# Reshaping a nanobody against an insect PBP/GOBP-family protein

The target is a putative member of the pheromone-binding and general odorant-binding protein (PBP/GOBP) family from Cimicomorpha, a group of true bugs. The site is a mostly helical surface that mixes charged and hydrophobic side chains. Every structure and binding effect described here is a computed prediction, not a measurement.

Target sequence: MAHFKKVICTLTVLFLALVSGYKEELRATMKSCKNGQDVTDAEIEEFMKPLIPKTDEEKCLMACVFKAFNVIDNGHYDPKIALAVASDLMKNEPEKLQKIKNIIDHCGDDVPRKMDNECELASEIMQCVVKYEREVGIA

Starting nanobody (VHH): EVKLVESGGGLVQPGGSLRLSCAASGSLDDLLVVGWYRQTPGKQRDLVADITITGIPIYGDSVKGRFTISRDNTKNTVYLQMNSLKPEDTAVYYCYGMDEDLEIYWGQGTQVTVSS

Predicted complex (target, then binder):
């Protein structure tokens, strides 16, 4: 019992260490997108889940983050850049990265490459991602 | 196929600086990310830094504030400026890149030794 719990804690610490560099870049971006408000670790972890934004505020926060990483630029969605960002996030998880690549490639046909409303464009991207995540079986 | 060639390694005193270069045989625009890992004998390769096709950098925690990664697309070269070097930075530094098909390319490695 105690031995098993110690192993789980060790693995959790290793995963946090492996993503800490990208996590701090995401924290800084989210803080800027929230007008300088501090961003908690819980908020970062929730943001990294493949969830469809429900409110206009959530959509626009996601659009702001996508713009900071150049995934969206002046209403244009670039799947190649989305894959580059995903490859950094999933650096130690090659099977998940391949599944994310498959989703991004598939969504290249379904997501508008241009929308005037960038907040809605971010929502469209996540709607496609969530739709095909179920079909590809990332988890 | 992309070939990656490192240069700039060597022996330096603690507190010193080195600049590593990684030259690509093809266009850097064919790579989603390019960067460096380092390895000490008997250990896994650890991320030092990488930079995306759009110039967004990521750094390992142990090098933040001391190392700077940059890319020059006209020279197809990625640079690692290493300042305030410590003995624990001693390792073989490998350039790596990943393309759109998720293929990973490794350079030959260059030795960096930080010693008095």
């Amino acid at each position: 019992m105690a031995h098993f719990k110690k192993v789980i804690c060790t693995l959790t610490v290793l995963f946090l260490a492996l993503v800490s560099g990208y996590k701090e870049e995401l924290r800084a971006t989210m803080k800027s997108c929230k007008n300088g408000q501090d961003v908690t670790d819980a908020e970062i972890e929730e943001f990294m889940k493949p969830l469809i934004p429900k409110t206009d505020e959530e959509k626009c926060l996601m659009a702001c983050v996508f713009k900071a990483f150049n995934v969206i630029d002046n209403g244009h969605y670039d799947p190649k850049i989305a894959l580059a960002v995903a490859s950094d996030l999933m650096k130690n998880e090659p099977e998940k990265l391949q599944k994310i690549k498959n989703i991004i490639d598939h969504c290249g046909d379904d997501v508008p490459r241009k929308m005037d409303n960038e907040c809605e464009l971010a929502s469209e991207i996540m709607q496609c991602v969530v739709k095909y995540e179920r079909e590809v079986g990332i988890a | 196929e992309v070939k990656l060639v490192e240069s700039g390694g060597g022996l330096v005193q603690p507190g010193g600086s080195l600049r590593l270069s990684c030259a690509a045989s093809g266009s850097l625009d064919d790579l989603l990310v390019v960067g460096w890992y380092r390895q000490t004998p008997g250990k896994q390769r650890d991320l030092v830094a990488d930079i995306t096709i759009t110039g967004i950098p990521i750094y390992g925690d142990s090098v933040k504030g001391r190392f700077t990664i940059s890319r020059d697309n006209t020279k197809n070269t990625v640079y690692l400026q290493m300042n305030s070097l410590k003995p624990e930075d001693t390792a073989v530094y490998y350039c790596y890149g990943m393309d759109e098909d998720l293929e990973i390319y490794w350079g030959q490695g260059t030795q960096v030794t930080v010693s008095s």

Numbering runs sequentially along each chain, without an antibody scheme. In the starting model, the binder's CDR1 meets target Lys80, Leu83 and Ala84, its CDR2 reaches target Tyr22, Phe69, Asp88 and Lys91, and its CDR3 covers target Leu97, Gln98 and Lys101. Each mutant is built on and compared with the template, meaning the best design so far.

## The binder's loops across the target's helices

When D29W is applied, predicted binding stays about the same. This CDR1 position hydrogen-bonds to target Lys80 through its backbone, which tryptophan does just as aspartate does. Binder Thr52 gains a contact with target Ala84, but the starting design remains the template.

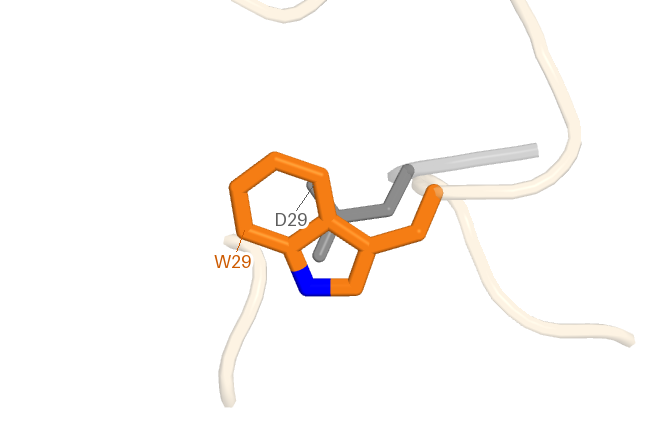
D29W, with the old side chain gray and the new one orange; target residues, blue in close-ups, are too distant to appear here. These views use one predicted model apiece and draw its polar contacts as dashes; a bond that most other predictions lack is treated as absent in the text.

With L32E/I56L, the binder's modelled hold loosens sharply, and no reliable pose emerges. In the template, CDR1's Leu32 rests against target Lys80, Leu83 and Ala84, and CDR2's Ile56 against target Phe69. Burying a charge on the largely nonpolar patch under position 32 seems the likelier problem, although the substitutions are not separated.

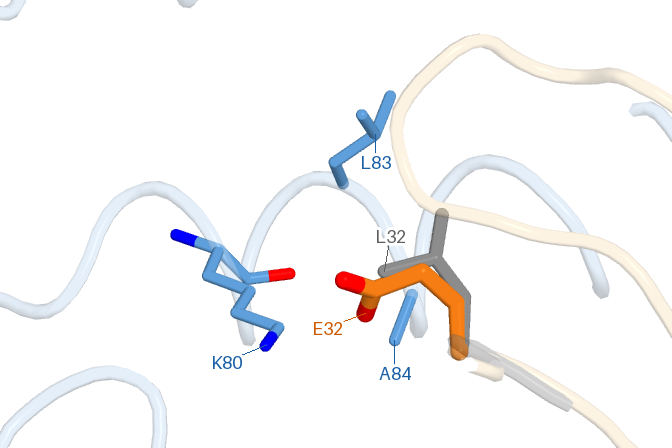
L32E laid onto the template's pose, beside target Lys80, Leu83 and Ala84.

If L32Y/I58H goes ahead, the template is expected to be the far better binder. This mutant alters both the leucine on that patch and CDR2's Ile58, which lies against target Tyr22 and Asp88. Tyrosine may be too bulky at position 32, but the binder's placement is too uncertain to show it.

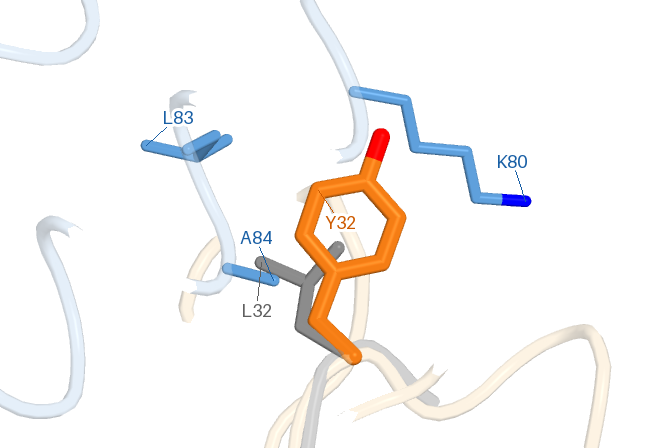
L32Y laid onto the template's pose, beside target Lys80, Leu83 and Ala84.

When Y96Q/L102W is applied, predicted binding weakens greatly. In the template's CDR3, Tyr96 hydrogen-bonds to target Lys91, and Leu102 nestles among target Leu83, Leu97, Gln98 and Lys101. The mutant has no dependable pose; glutamine may fall short of the lysine, or tryptophan may overfill the hollow.

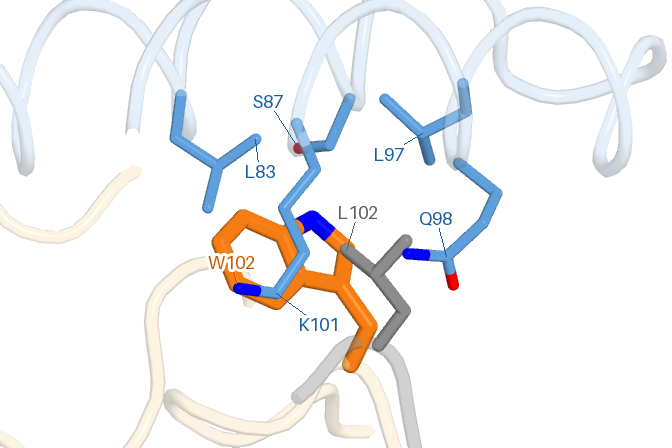
L102W laid onto the template's pose, among target Leu83, Ser87, Leu97, Gln98 and Lys101.

With T54W/Y59F, the computed hold becomes much looser and the binding geometry uncertain. In the template's CDR2, Thr54 fits against target Asn70 and Ile81, while Tyr59 makes no lasting contact. A large indole ring in the space of a threonine is a plausible cause.

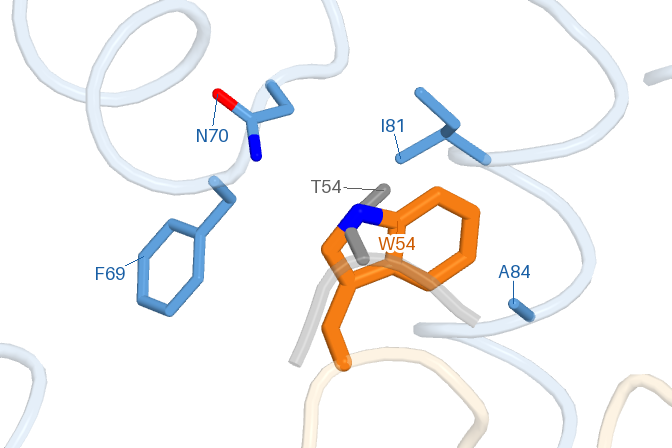
T54W near target Phe69, Asn70, Ile81 and Ala84.

If L32Y/I58F goes ahead, the template is again predicted to bind far better. Rings replace the binder's aliphatic contacts around target Leu83 and Tyr22, and no convincing complex forms. Both mutants carrying Tyr32 fare badly, which suggests crowding there without proving it.

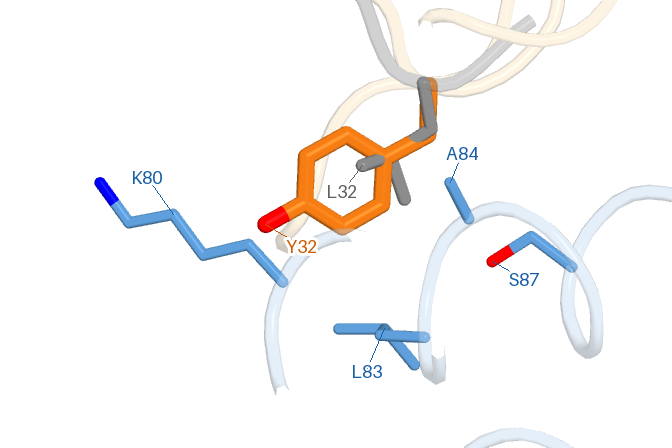
L32Y near target Lys80, Leu83, Ala84 and Ser87.

## CDR2 and the surface around target Asp88

When I53D/Y59R is applied, modelled binding weakens severely, leaving no trustworthy pose. In the template, binder Ile53 only grazes target Lys80 and Ala84, and binder Tyr59 has no steady partner, so lost contacts explain little. The new charges may disturb CDR2 itself.

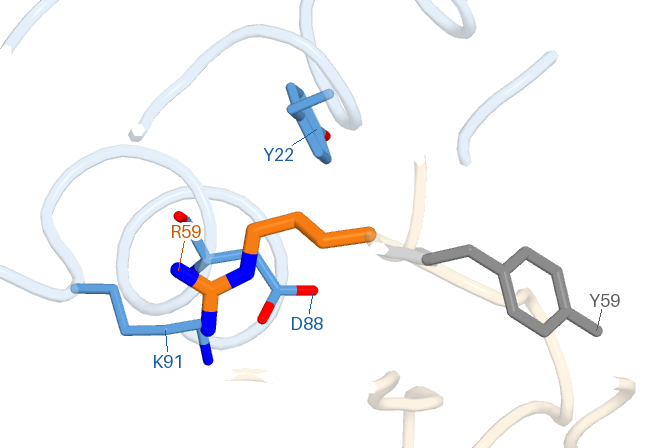
Y59R laid onto the template's pose, with target Tyr22, Asp88 and Lys91.

With Y59P, the predicted hold loosens, and the binder's placement becomes unclear. There is no stable target contact to lose here. Proline restricts the backbone and lacks an amide hydrogen, so it may distort the strand that positions binder Ile58.

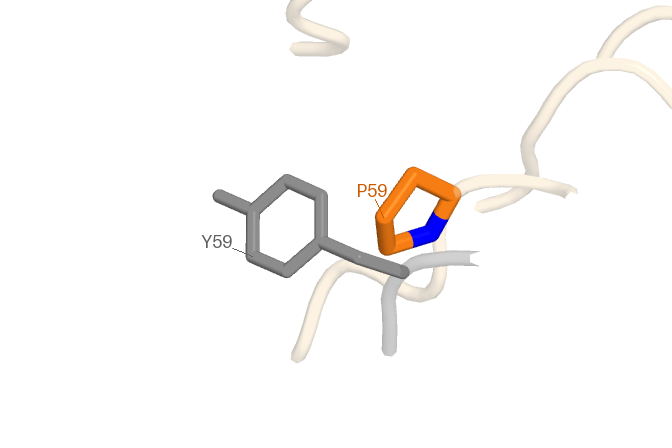
Y59P, with no target residue near enough to be drawn.

If I58H/M98I goes ahead, the template is predicted to be outperformed. Binder position 58 trades packing on target Tyr22 and Asp88 for a hydrogen bond to the backbone of target Gly21, a natural partner for histidine's polar ring. In CDR3, Ile98 leans on target Lys91, whereas methionine meets target Leu97.

The surroundings adjust too. Binder Val33 and Tyr37 gain packing on target Asp88 and Lys91 respectively, binder Thr54 gains a hydrogen bond to target Asn70, and binder Tyr96 loses its bond to target Lys91. Neither substitution can take sole credit, and both enter the template.

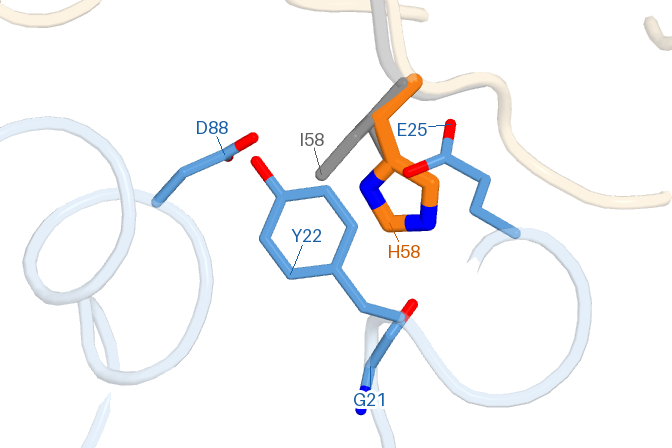
I58H beside target Gly21, Tyr22, Glu25 and Asp88.

## The hollow at target Leu97 and the center of the site

When L102F is applied, contact with the target is expected to weaken greatly. Binder Leu102 now touches target Leu97, Gln98 and Lys101, while the phenylalanine mutant finds no settled pose. This lone substitution suggests that the hollow cannot accommodate a rigid aromatic ring.

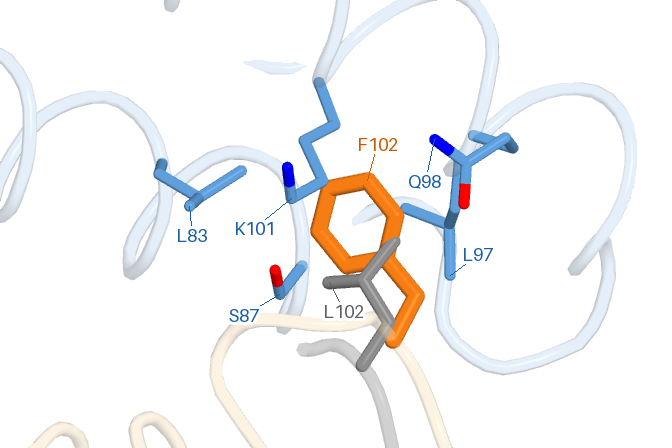
L102F among target Leu83, Ser87, Leu97, Gln98 and Lys101.

With I56L/L102V, the modelled hold tightens. Binder Leu56 keeps the contact with target Phe69, and binder Val102 retains target Leu97 and Lys101 while touching Leu83 in place of Gln98. The compact valine may seat more easily, though either substitution could supply the gain. Both are carried forward.

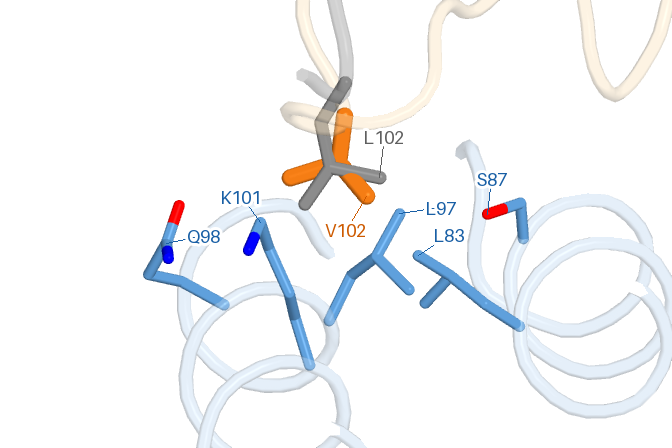
L102V among target Leu83, Ser87, Leu97, Gln98 and Lys101.

If V33K/H58F goes ahead, the template remains much the better binder in the prediction. Its CDR1 Val33 sits against target Ser87 and Asp88, and its His58 now only brushes target Gly21, Glu25, Asp88 and Lys91. The mutant cannot be placed reliably. Lysine may be too long despite the nearby acid, and phenylalanine lacks histidine's hydrogen-bonding groups.

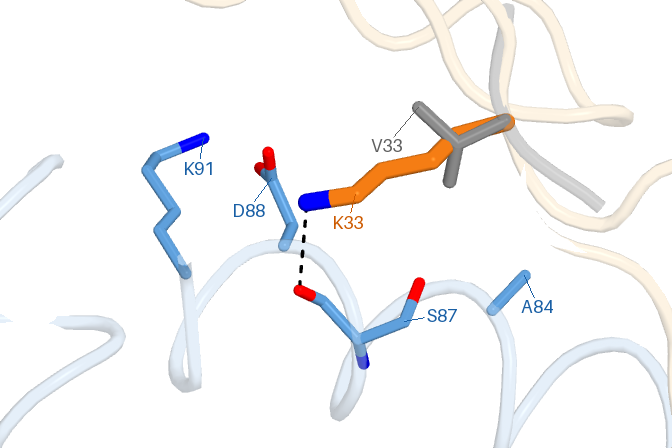
V33K near target Ala84, Ser87, Asp88 and Lys91.

When T52I is applied, predicted binding strengthens. CDR2's Thr52 scarcely reaches target Ala84 and Asp88, whereas isoleucine packs against Asp88, probably by filling a small gap with a similarly branched but larger side chain. Although binder Thr54 loses its packing on target Asn70, Ile52 joins the template.

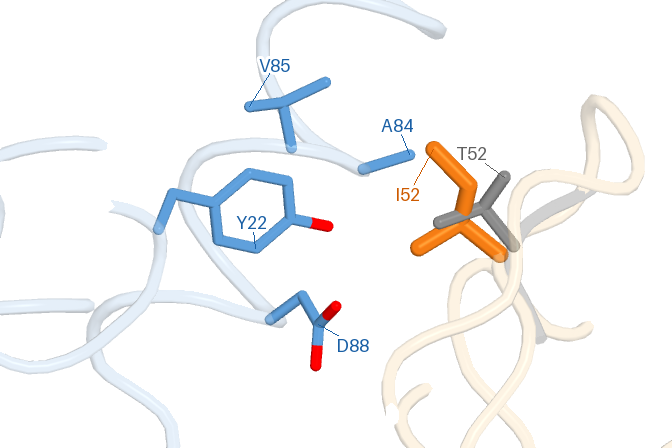
T52I beside target Tyr22, Ala84, Val85 and Asp88.

With L32V/D50G, the computed hold loosens drastically. The shorter binder Val32 keeps target Lys80 and Ala84 but misses Leu83. In CDR2, removing Asp50 relieves a like-charge approach to target Asp88, yet sacrifices the salt bridge to target Lys91. Binder Val33, Leu47 and Ile52 also lose packing on target Ser87, Lys91 and Asp88 respectively. New contacts, including a hydrogen bond from binder Tyr96 to target Asp88, apparently do not compensate.

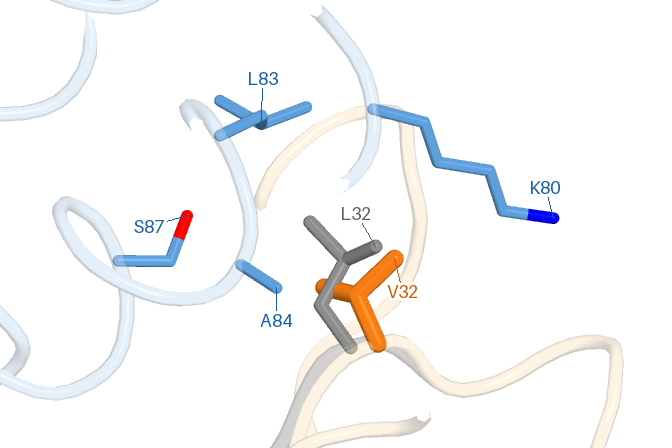
L32V near target Lys80, Leu83, Ala84 and Ser87.

## CDR3 between target Ser87 and Lys101

If I98W/V102G goes ahead, the template is expected to bind far better. Its Ile98 now rests on target Ser87, and its Val102 contacts target Leu83, Leu97, Gln98 and Lys101. No credible pose is found for the mutant, in which tryptophan may crowd the serine while glycine leaves the hollow empty.

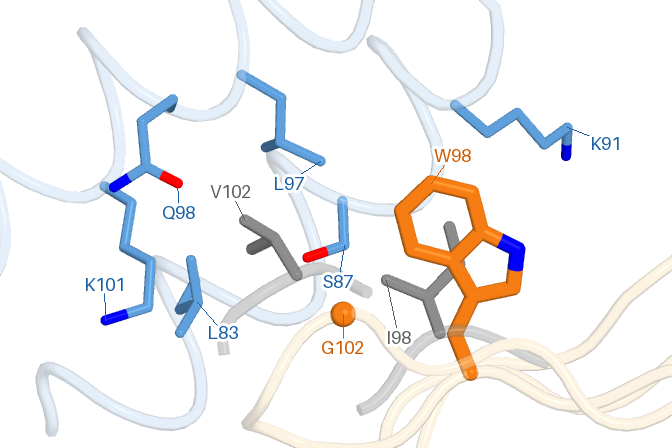
I98W/V102G with target Leu83, Ser87, Lys91, Leu97, Gln98 and Lys101.

When I53L/I98T is applied, modelled binding weakens. Binder Leu53 turns a glancing touch on target Lys80 and Ala84 into real packing. However, binder Thr98 hardly reaches target Ser87, and framework Tyr37 loses a hydrogen bond to target Asn92. These losses seem to outweigh the gain.

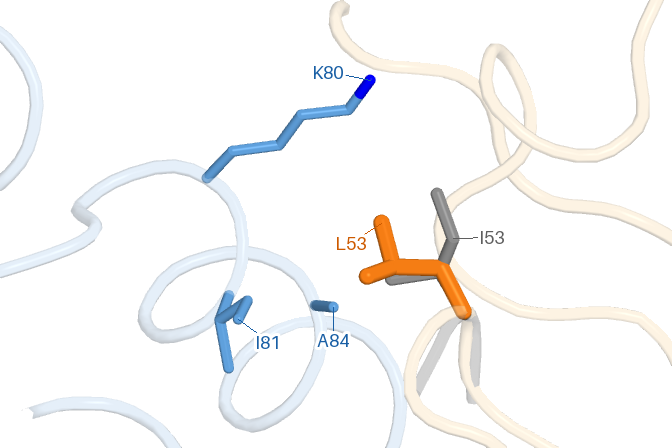
I53L beside target Lys80, Ile81 and Ala84.

With V102Y, the predicted hold loosens greatly. Valine's fit among target Leu83, Leu97, Gln98 and Lys101 gives way to an ill-defined complex. As with phenylalanine at this position, the ring is probably too large.

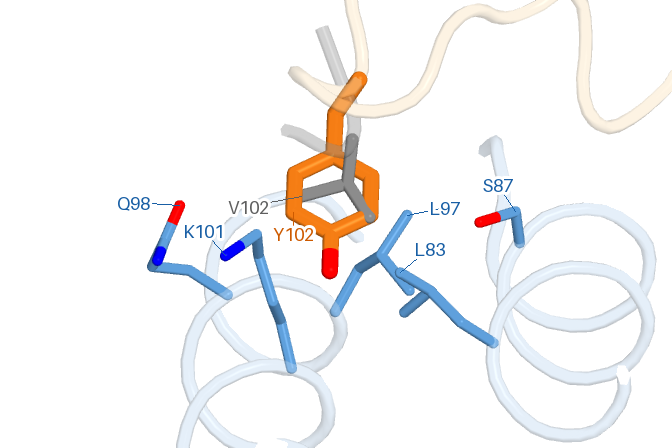
V102Y among target Leu83, Ser87, Leu97, Gln98 and Lys101.

If I98H/V102P goes ahead, the template is computed to be the better binder by a wide margin. Binder His98 keeps target Ser87 and adds Leu97, and binder Glu100 gains a backbone hydrogen bond to target Lys101. Binder Pro102, however, keeps only Lys101 of valine's partners. Poor filling of the hollow or a strained CDR3 backbone could be responsible, though the histidine may contribute.

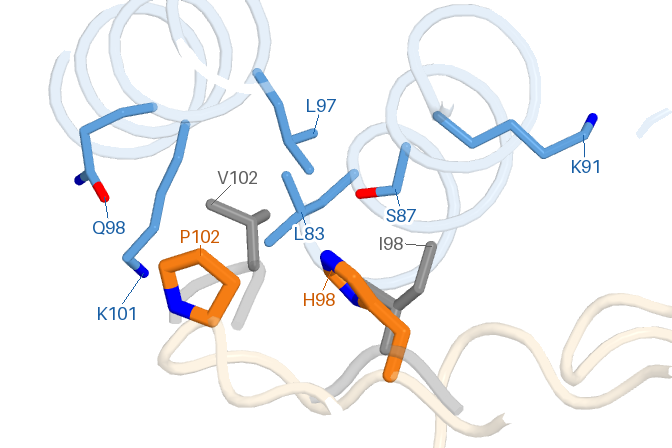
I98H/V102P with target Leu83, Ser87, Lys91, Leu97, Gln98 and Lys101.

## The whole interface

The best design overall carries T52I/I56L/I58H/M98I/L102V and is predicted to bind far better than the starting nanobody, with a confidently modelled interface.

Final sequence: EVKLVESGGGLVQPGGSLRLSCAASGSLDDLLVVGWYRQTPGKQRDLVADIIITGLPHYGDSVKGRFTISRDNTKNTVYLQMNSLKPEDTAVYYCYGIDEDVEIYWGQGTQVTVSS

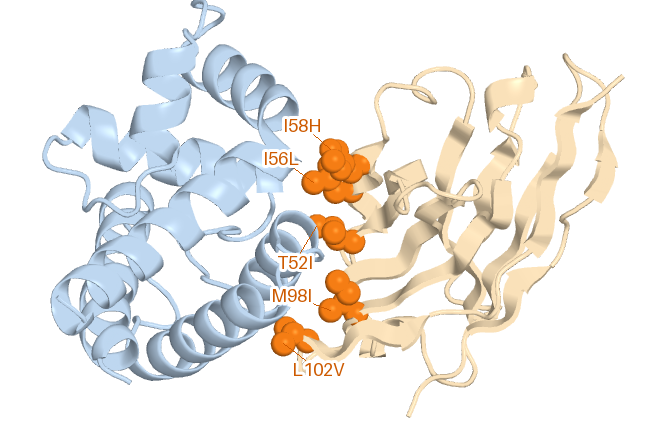
The final complex, with the target pale blue, the binder pale orange and the side chains that differ from the start as orange spheres.

The predictions favor compact aliphatic side chains against this target's helices. Binder Leu32 covers target Lys80, Leu83 and Ala84, while binder Val102 fills the hollow beside target Leu97. Binder Val33, Ile52 and Ile98 cover target Ser87 and Asp88, and binder Leu56 meets target Phe69. Of the retained substitutions, only T52I shows its benefit in isolation.

Polar contacts surround this packing in the favored design. Binder Asp50 and Glu100 form salt bridges with target Lys91 and Lys80 respectively, binder His58 hydrogen-bonds to the backbone of target Gly21, and binder Tyr37 to target Asn92. Binder Tyr37, Leu47 and Tyr96 also pack around target Lys91.

The predictions argue most directly against aromatic rings at binder position 102 and proline at 59. With less certainty, because the evidence comes from paired substitutions, they discourage replacing binder Leu32 or Asp50, adding charge at 33 or 53, placing tryptophan at 54 or 98, and using glycine or proline at 102.